The starting design is a 63-residue minibinder that rests two helices against a mostly helical face of ribonuclease P/MRP protein subunit POP5 from Oomycota.

Target sequence: MVRLKTRYVLMEVVSPAASARKLVMQKDDVAGLIRESIARNYGDYGVGLLQYAFQVLYFNKYTRFAVVRCAREQCKLVESSLVFVTECQNQDVRVRVARVCGSSRSCREYLLKFSEERCDALSLKNVYPNYPKELQEEIAMIDPQ

Starting binder sequence: MSMEELLNVQADGVAKLSRQGLSDSKIRQILRELNREFRQGKFSNPEQAVAASERKAKEKMAQ

This is the structural model for those sequences.
């Protein structure tokens, strides 16, 4: 039996506008941005290729990092769709790939590193009363198997 | 050549074209033109689609 090979795309939602602190997004919004971009630029056929393997596994509204799981064969489709993202909820956003990983373990390790760096740089530790433990526990729950 | 192979060529090209400075609208034009030529049966293999994408990119950069 051939196992489905997956990729974990670690990405950052960037808002260059002065209103970045008030951008309200959830995991479902990240999924919507990607699906809408694929539909617009590649058509319904492209959206159909994502199937059940595509899932947004994580989004942190403070650090703005997200993790998307997809089949290996659709990884470039997902990555490329991000080039065309320019807005969410009528606010300017961009999405950039920080890392593409072949395993959830590797993704969790990079995500933790980048998240701690972001928290230090932007003084976000106040949002995590038990920092860094609570952030670590959130990340550890991303596709742990 | 399958539609999935075309999408792979298109997706691989988008990041490259964006880094080369092509605007999103010009990149979208290239995607549409490749779709049209694919439906017309002009690509026997992915290499032909890559070559077409590169040729179209050069044309749009000259505009």
């Amino acid at each position: 039996m051939v196992r489905l090979k997956t990729r974990y795309v670690l990405m950052e939602v960037v808002s260059p506008a002065a209103s970045a602190r008030k951008l309200v997004m959830q995991k479902d919004d990240v999924a919507g941005l990607i699906r809408e971009s694929i539909a617009r630029n590649y058509g319904d056929y492209g959206v159909g290729l994502l199937q059940y393997a595509f899932q947004v596994l994580y989004f942190n509204k403070y650090t703005r990092f997200a993790v998307v799981r997809c089949a290996r064969e659709q990884c470039k489709l997902v990555e490329s769709s991000l080039v065309f993202v320019t807005e969410c909820q009528n606010q300017d956003v961009r999405v950039r790939v920080a890392r593409v990983c072949g395993s959830s373990r590797s993704c969790r390790e990079y995500l933790l590193k980048f998240s701690e760096e972001r928290c230090d740089a932007l003084s976000l530790k106040n949002v995590y009363p038990n920092y860094p433990k609570e952030l670590q526990e959130e990340i550890a729950m991303i596709d742990p198997q | 050549m399958s539609m999935e192979e075309l999408l792979n060529v298109q997706a691989d090209g988008v990041a490259k074209l964006s880094r080369q400075g092509l605007s999103d609208s010009k990149i979208r034009q290239i995607l549409r033109e490749l779709n049209r030529e694919f439906r017309q049966g002009k690509f026997s293999n992915p290499e032909q689609a890559v070559a077409a994408s590169e040729r179209k990119a050069k044309e749009k950069m000259a505009q």

All structures are modeled, and every effect on binding is a computed estimate that no experiment has checked.

On the binder's first helix, Met3 and Leu7 lie against target Tyr45, with Leu7 also reaching Tyr42. Binder Ala11 meets target Lys76, and binder Val14 covers target Ser80, Val83 and Phe84. From the second helix, Asp24, Ile27, Arg28 and Leu31 gather around target Phe84.

What happens on mutating binder valine 14 to tryptophan, where the valine sits against target Ser80, Val83 and Phe84?

Result: Predicted affinity is about the same, and valine stays. The binder adopts a different pose in which Trp14 contacts only target Val83, suggesting that the large ring does not fit the original arrangement.

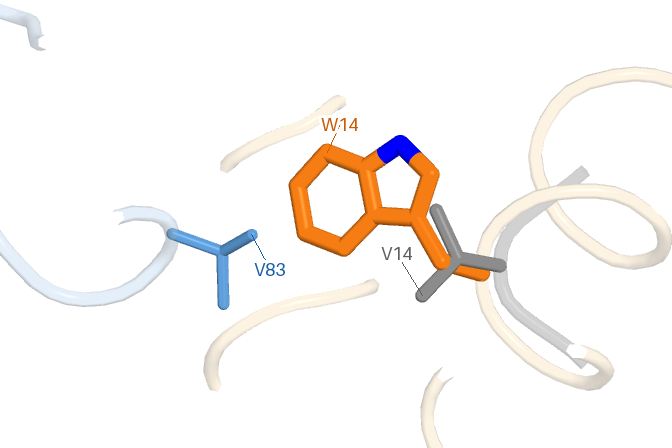
Valine 14 to tryptophan near target Val83, with the old binder overlaid on the new pose (old side chain gray, new one orange, target residues blue). Dashes in these pictures mark polar contacts in a single prediction; only those that persist from model to model count as bonds in the text.

Binder Arg28 hydrogen bonds to target Asn41, touches Phe84 and lies near the like-charged Arg40. What does arginine 28 to leucine do?

Result: A large predicted loss, and the mutant cannot be placed reliably on the target. A shorter, branched side chain may lack the reach and flexibility this site needs, outweighing any relief from charge repulsion.

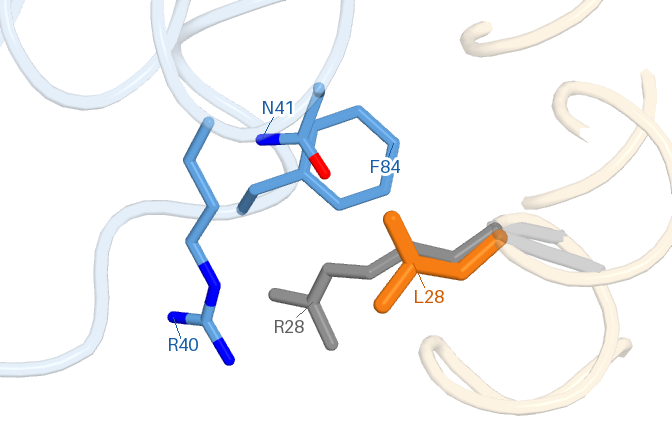
Arginine 28 to leucine, overlaid on the earlier pose, with target Arg40, Asn41 and Phe84.

How about glutamine 10 to isoleucine, at a first-helix position that only grazes target Tyr42?

Result: Predicted affinity is lower. The binder sits differently, with Ile10 against target Ser80, Val83 and Phe84. The new hydrophobic side chain may compete for the patch that binder Val14 occupies in the starting design.

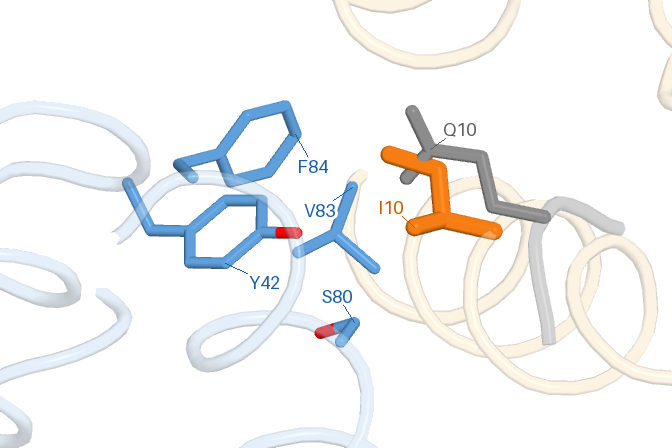
Glutamine 10 to isoleucine with target Tyr42, Ser80, Val83 and Phe84, the old binder overlaid on the new pose.

Near the binder's N-terminus, Met3 leans on target Tyr45. What follows from methionine 3 to glutamine?

Result: Predicted binding hardly changes, so methionine remains. Gln3 rests on the same ring, which suggests that a polar side chain of similar length can supply this contact.

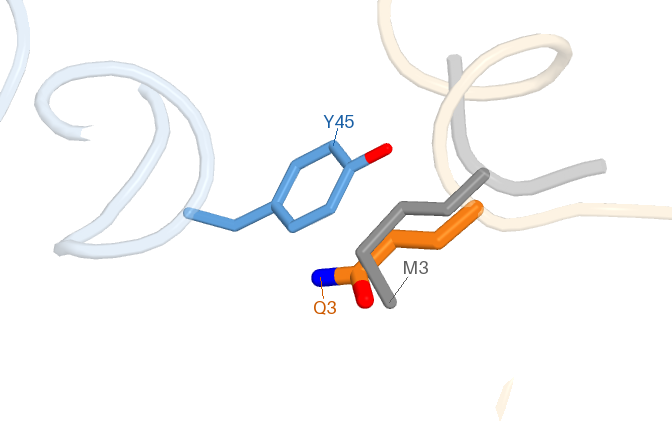
Methionine 3 to glutamine beside target Tyr45.

What if leucine 7 to methionine is paired with glutamine 10 to alanine? Binder Leu7 contacts target Tyr42 and Tyr45, while Gln10 just brushes Tyr42.

Result: The pair is predicted to weaken binding greatly. Met7 keeps both tyrosines and adds target Leu77, but the pose shifts, leaving Ala10 skimming target Ser80, Val83 and Phe84. Binder Val14 loses target Ser80, and binder Asp24 loses target Phe84. The shift may cost more than the added contact provides, though neither mutation can be blamed alone.

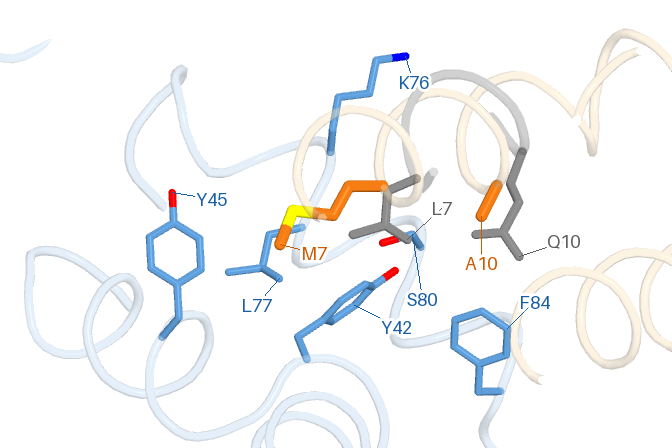
Leucine 7 to methionine and glutamine 10 to alanine with target Tyr42, Tyr45, Lys76, Leu77, Ser80 and Phe84, the old binder overlaid on the new pose.

Gln20, on the binder's first helix, makes no lasting contact with the target. How does glutamine 20 to leucine fare?

Result: Predicted affinity stays about level, and the mutation is not kept. Leu20 also stays clear of the target. The hydrogen bond from binder Arg28 to target Asn41 disappears, with no evident penalty.

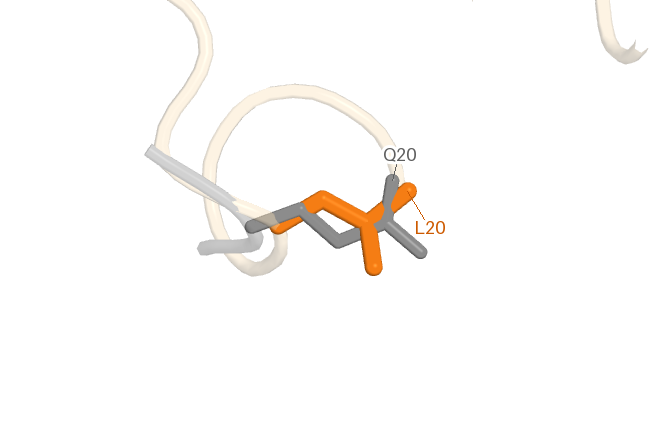
Glutamine 20 to leucine, with no target residue near enough to draw.

What comes of alanine 11 to tyrosine together with valine 14 to tryptophan? The alanine touches target Lys76, and the valine touches target Ser80, Val83 and Phe84.

Result: Predicted affinity is far lower, and no dependable binding arrangement emerges. Since Trp14 alone is roughly neutral, the trouble probably comes from Tyr11 or from combining two bulky rings where the helix runs close to the target.

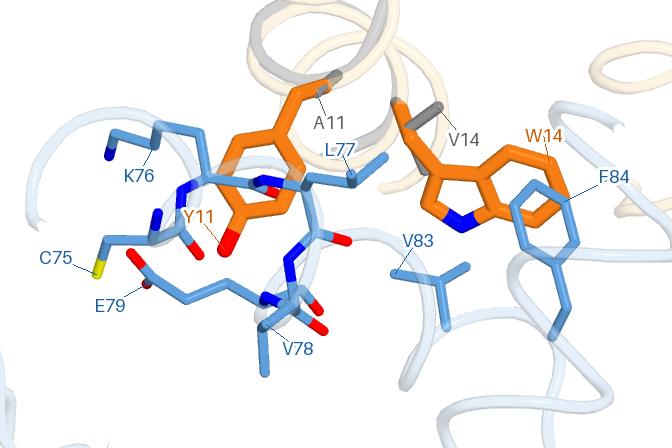
Alanine 11 to tyrosine and valine 14 to tryptophan, overlaid on the earlier pose, with target residues including Lys76, Glu79, Val83 and Phe84.

On the binder's second helix, Ile27 presses against target Phe84. What is the effect of isoleucine 27 to leucine?

Result: A predicted gain, making this the best design so far and the basis for what follows. Leu27 still meets Phe84. Binder Glu4 gains contact with target Leu49, while binder Arg28 stops packing against target Asn41 but keeps its hydrogen bond. Moving the side-chain branch away from the backbone suits a helix and may let the binder settle more comfortably.

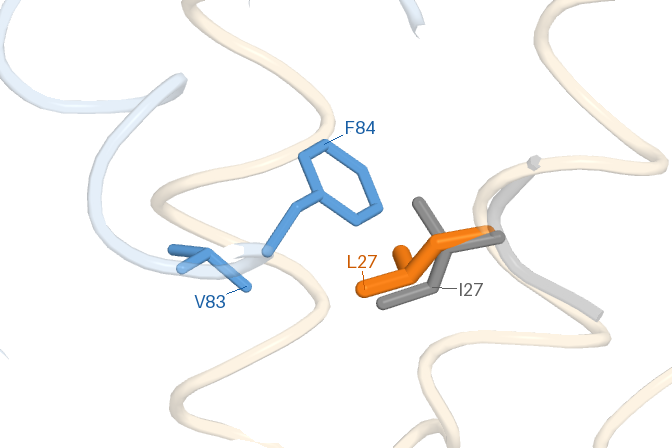
Isoleucine 27 to leucine with target Val83 and Phe84.

How does a mutant with glutamate 4 to glycine and arginine 28 to glutamine compare? Binder Glu4 lies on target Tyr45 and Leu49, and Arg28 engages target Asn41 and Phe84 close to Arg40.

Result: There is little predicted difference, and neither mutation is adopted. Gly4 scarcely reaches target Tyr45. Gln28 preserves the hydrogen bond and the Phe84 contact without putting a positive charge near target Arg40, so a benefit there could be offsetting the lost packing.

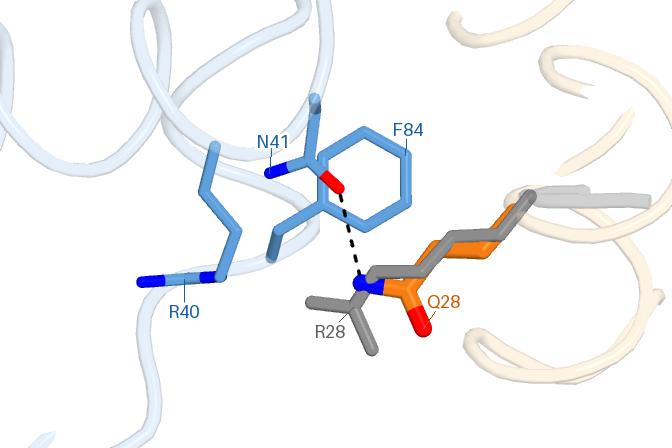
Arginine 28 to glutamine with target Arg40, Asn41 and Phe84.

And aspartate 24 to leucine with arginine 28 to methionine? Binder Asp24 now only skims target Val83, Phe84 and Thr86, while Arg28 bonds to target Asn41 and rests on Phe84.

Result: Predicted affinity is much the same, and the best design so far stands. Leu24 contacts target Val83, and Met28 keeps Phe84 but makes no hydrogen bond. That bond appears dispensable, at least in this pairing.

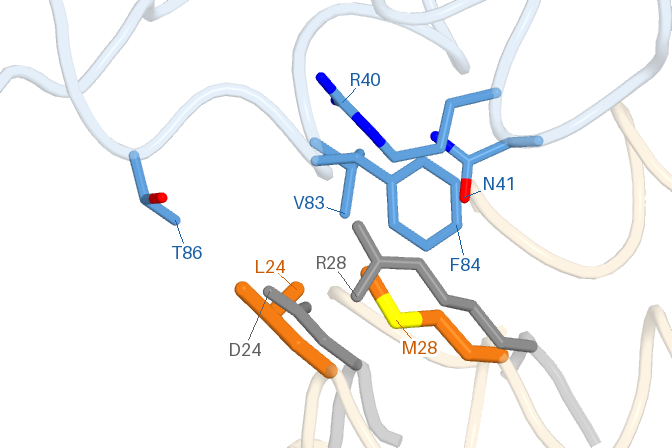
Aspartate 24 to leucine and arginine 28 to methionine with target Arg40, Asn41, Val83, Phe84 and Thr86.

What does valine 14 to histidine do at the binder's contact with target Ser80, Val83 and Phe84?

Result: It is predicted to weaken binding sharply. As with tryptophan, the pose changes and the ring touches only target Val83. Both rings seem to fit poorly in valine's place, but the contacts do not explain why histidine, tried in the Leu27 background, costs so much more.

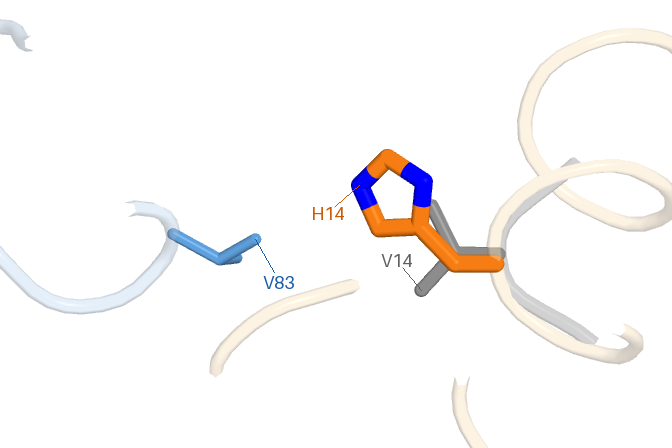
Valine 14 to histidine near target Val83, the old binder overlaid on the new pose.

One helical turn along, binder Ser18 touches target Val83. What about serine 18 to alanine?

Result: Predicted binding is essentially unchanged, and serine stays. Ala18 makes the same contact, so the hydroxyl probably contributes little.

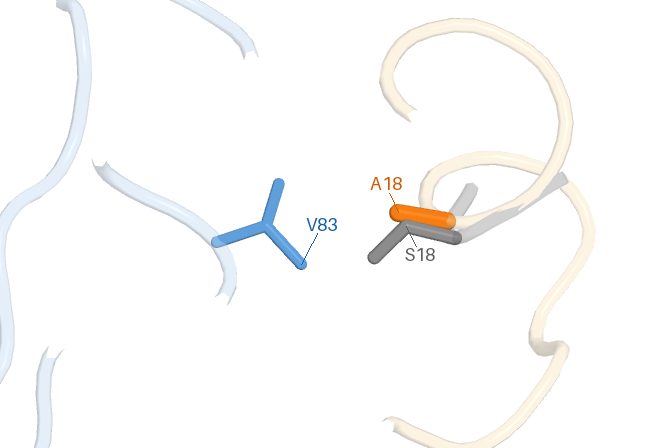
Serine 18 to alanine beside target Val83.

What happens when glutamate 4 to valine accompanies arginine 28 to histidine? The glutamate contacts target Tyr45 and Leu49, and the arginine contacts target Asn41 and Phe84.

Result: The mutant shows a large predicted loss. Val4 only grazes its two target neighbors, while His28 retains the hydrogen bond and the Phe84 contact. Lost packing at position 4 is an incomplete explanation, since the glycine mutant loses it too. A rigid ring at 28 may fit poorly, but the two effects cannot be separated.

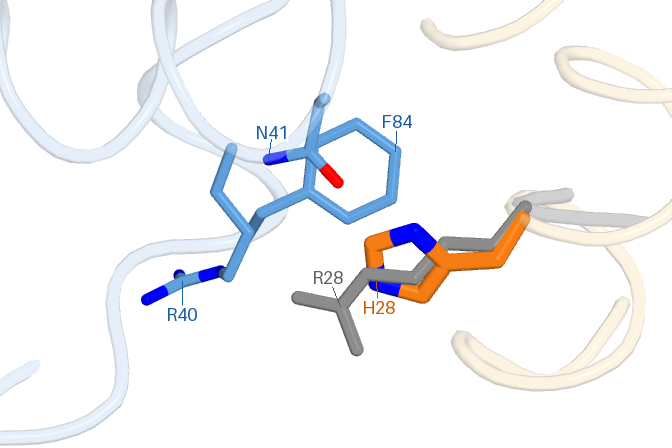
Arginine 28 to histidine with target Arg40, Asn41 and Phe84.

Binder Asp12 lightly touches target Lys76, and binder Asp24 does the same with target Val83, Phe84 and Thr86. How do aspartate 12 to glutamate and aspartate 24 to asparagine perform together?

Result: Predicted affinity is higher, and both are carried forward. The longer Glu12 lies against the oppositely charged target Lys76. Asn24, whose amide can donate a hydrogen bond, forms one to the backbone of target Val83 and also contacts Phe84. Either mutation or both may account for the gain.

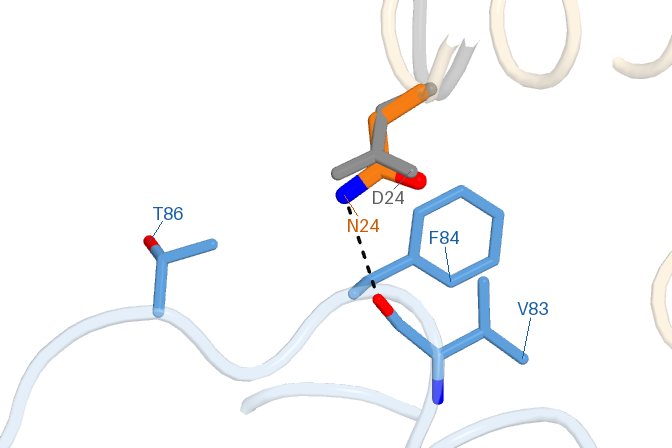
Aspartate 24 to asparagine with target Val83, Phe84 and Thr86.

What about alanine 15 to leucine, at a first-helix position with no consistent target contact?

Result: This is predicted to strengthen binding, and it joins the best design so far. Leu15 reaches target Lys76, Glu79 and Ser80. It probably fills space that alanine leaves open, resting on the hydrocarbon portions of these polar residues.

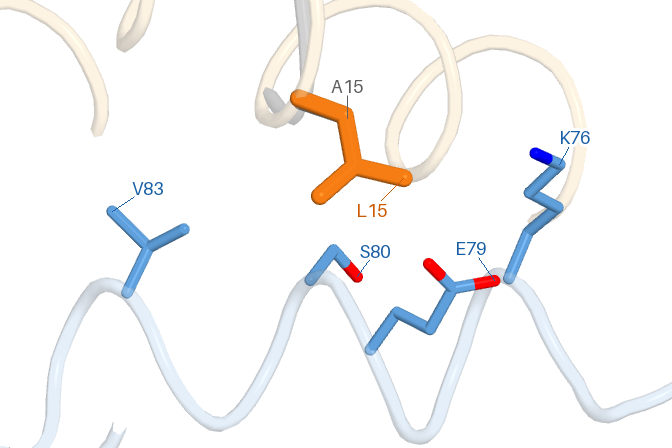
Alanine 15 to leucine with target Lys76, Glu79, Ser80 and Val83.

With binder Glu12 lying against target Lys76, what does glutamate 12 to tyrosine bring?

Result: Neither a clear predicted gain nor a loss, so glutamate remains. Tyr12 holds no stable contact with the target, suggesting that this link to Lys76 matters little, at least with binder Leu15 present.

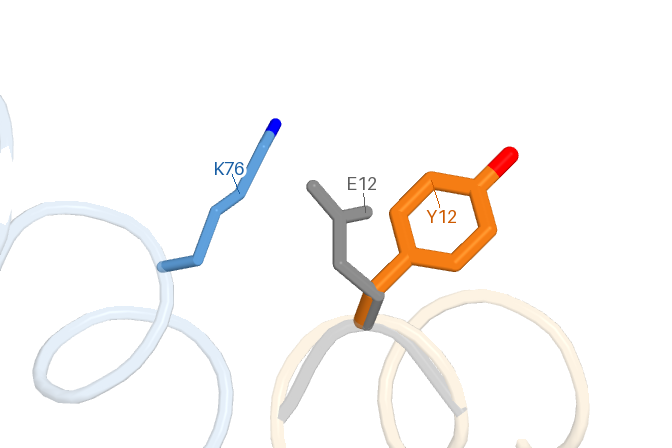
Glutamate 12 to tyrosine with target Lys76.

Binder Met3 rests on target Tyr45, and binder Ser18 on target Val83. How does methionine 3 to glutamate plus serine 18 to lysine turn out?

Result: Predicted affinity is similar, and the pair is not retained. Glu3 and Lys18 keep the same partners, perhaps through their carbon chains while the charged tips stay in water.

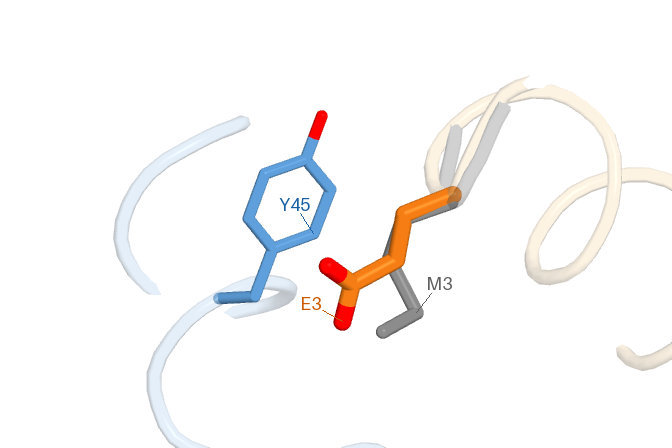
Methionine 3 to glutamate beside target Tyr45.

The best design overall combines isoleucine 27 to leucine, aspartate 12 to glutamate, aspartate 24 to asparagine and alanine 15 to leucine. Its predicted affinity is far higher than the starting design's, and its interface is modeled with confidence.

Final binder sequence: MSMEELLNVQAEGVLKLSRQGLSNSKLRQILRELNREFRQGKFSNPEQAVAASERKAKEKMAQ

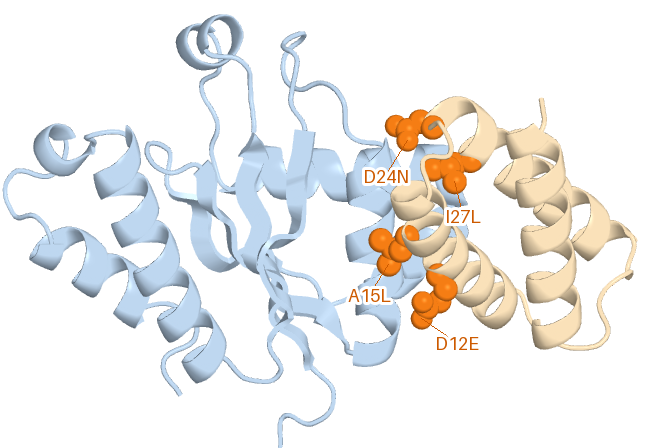
The final complex, with the target pale blue, the binder pale orange and side chains that differ from the start as orange spheres.

What does this target want from a binder?

The predictions favor hydrophobic packing around target Phe84, supplied by a compact valine at binder position 14 and leucines at 27 and 31. Along the first helix, they favor Leu7 against target Tyr42 and Tyr45, a small Ala11 by target Lys76, and Leu15 across target Lys76, Glu79 and Ser80. Binder Asn24, bonded to the target backbone, is favored in combination with Glu12. Position 28 seems to suit a long, flexible side chain: arginine or, in the pairings tried, glutamine or methionine. Binder positions 3, 12, 18 and 20 look tolerant.

The predictions argue against histidine at 14, leucine at 28, isoleucine at 10 and bulky rings at both 11 and 14. They also disfavor Met7 with Ala10, and Val4 with His28. Overall, they favor side chains that add contact while leaving the two helices seated where they are.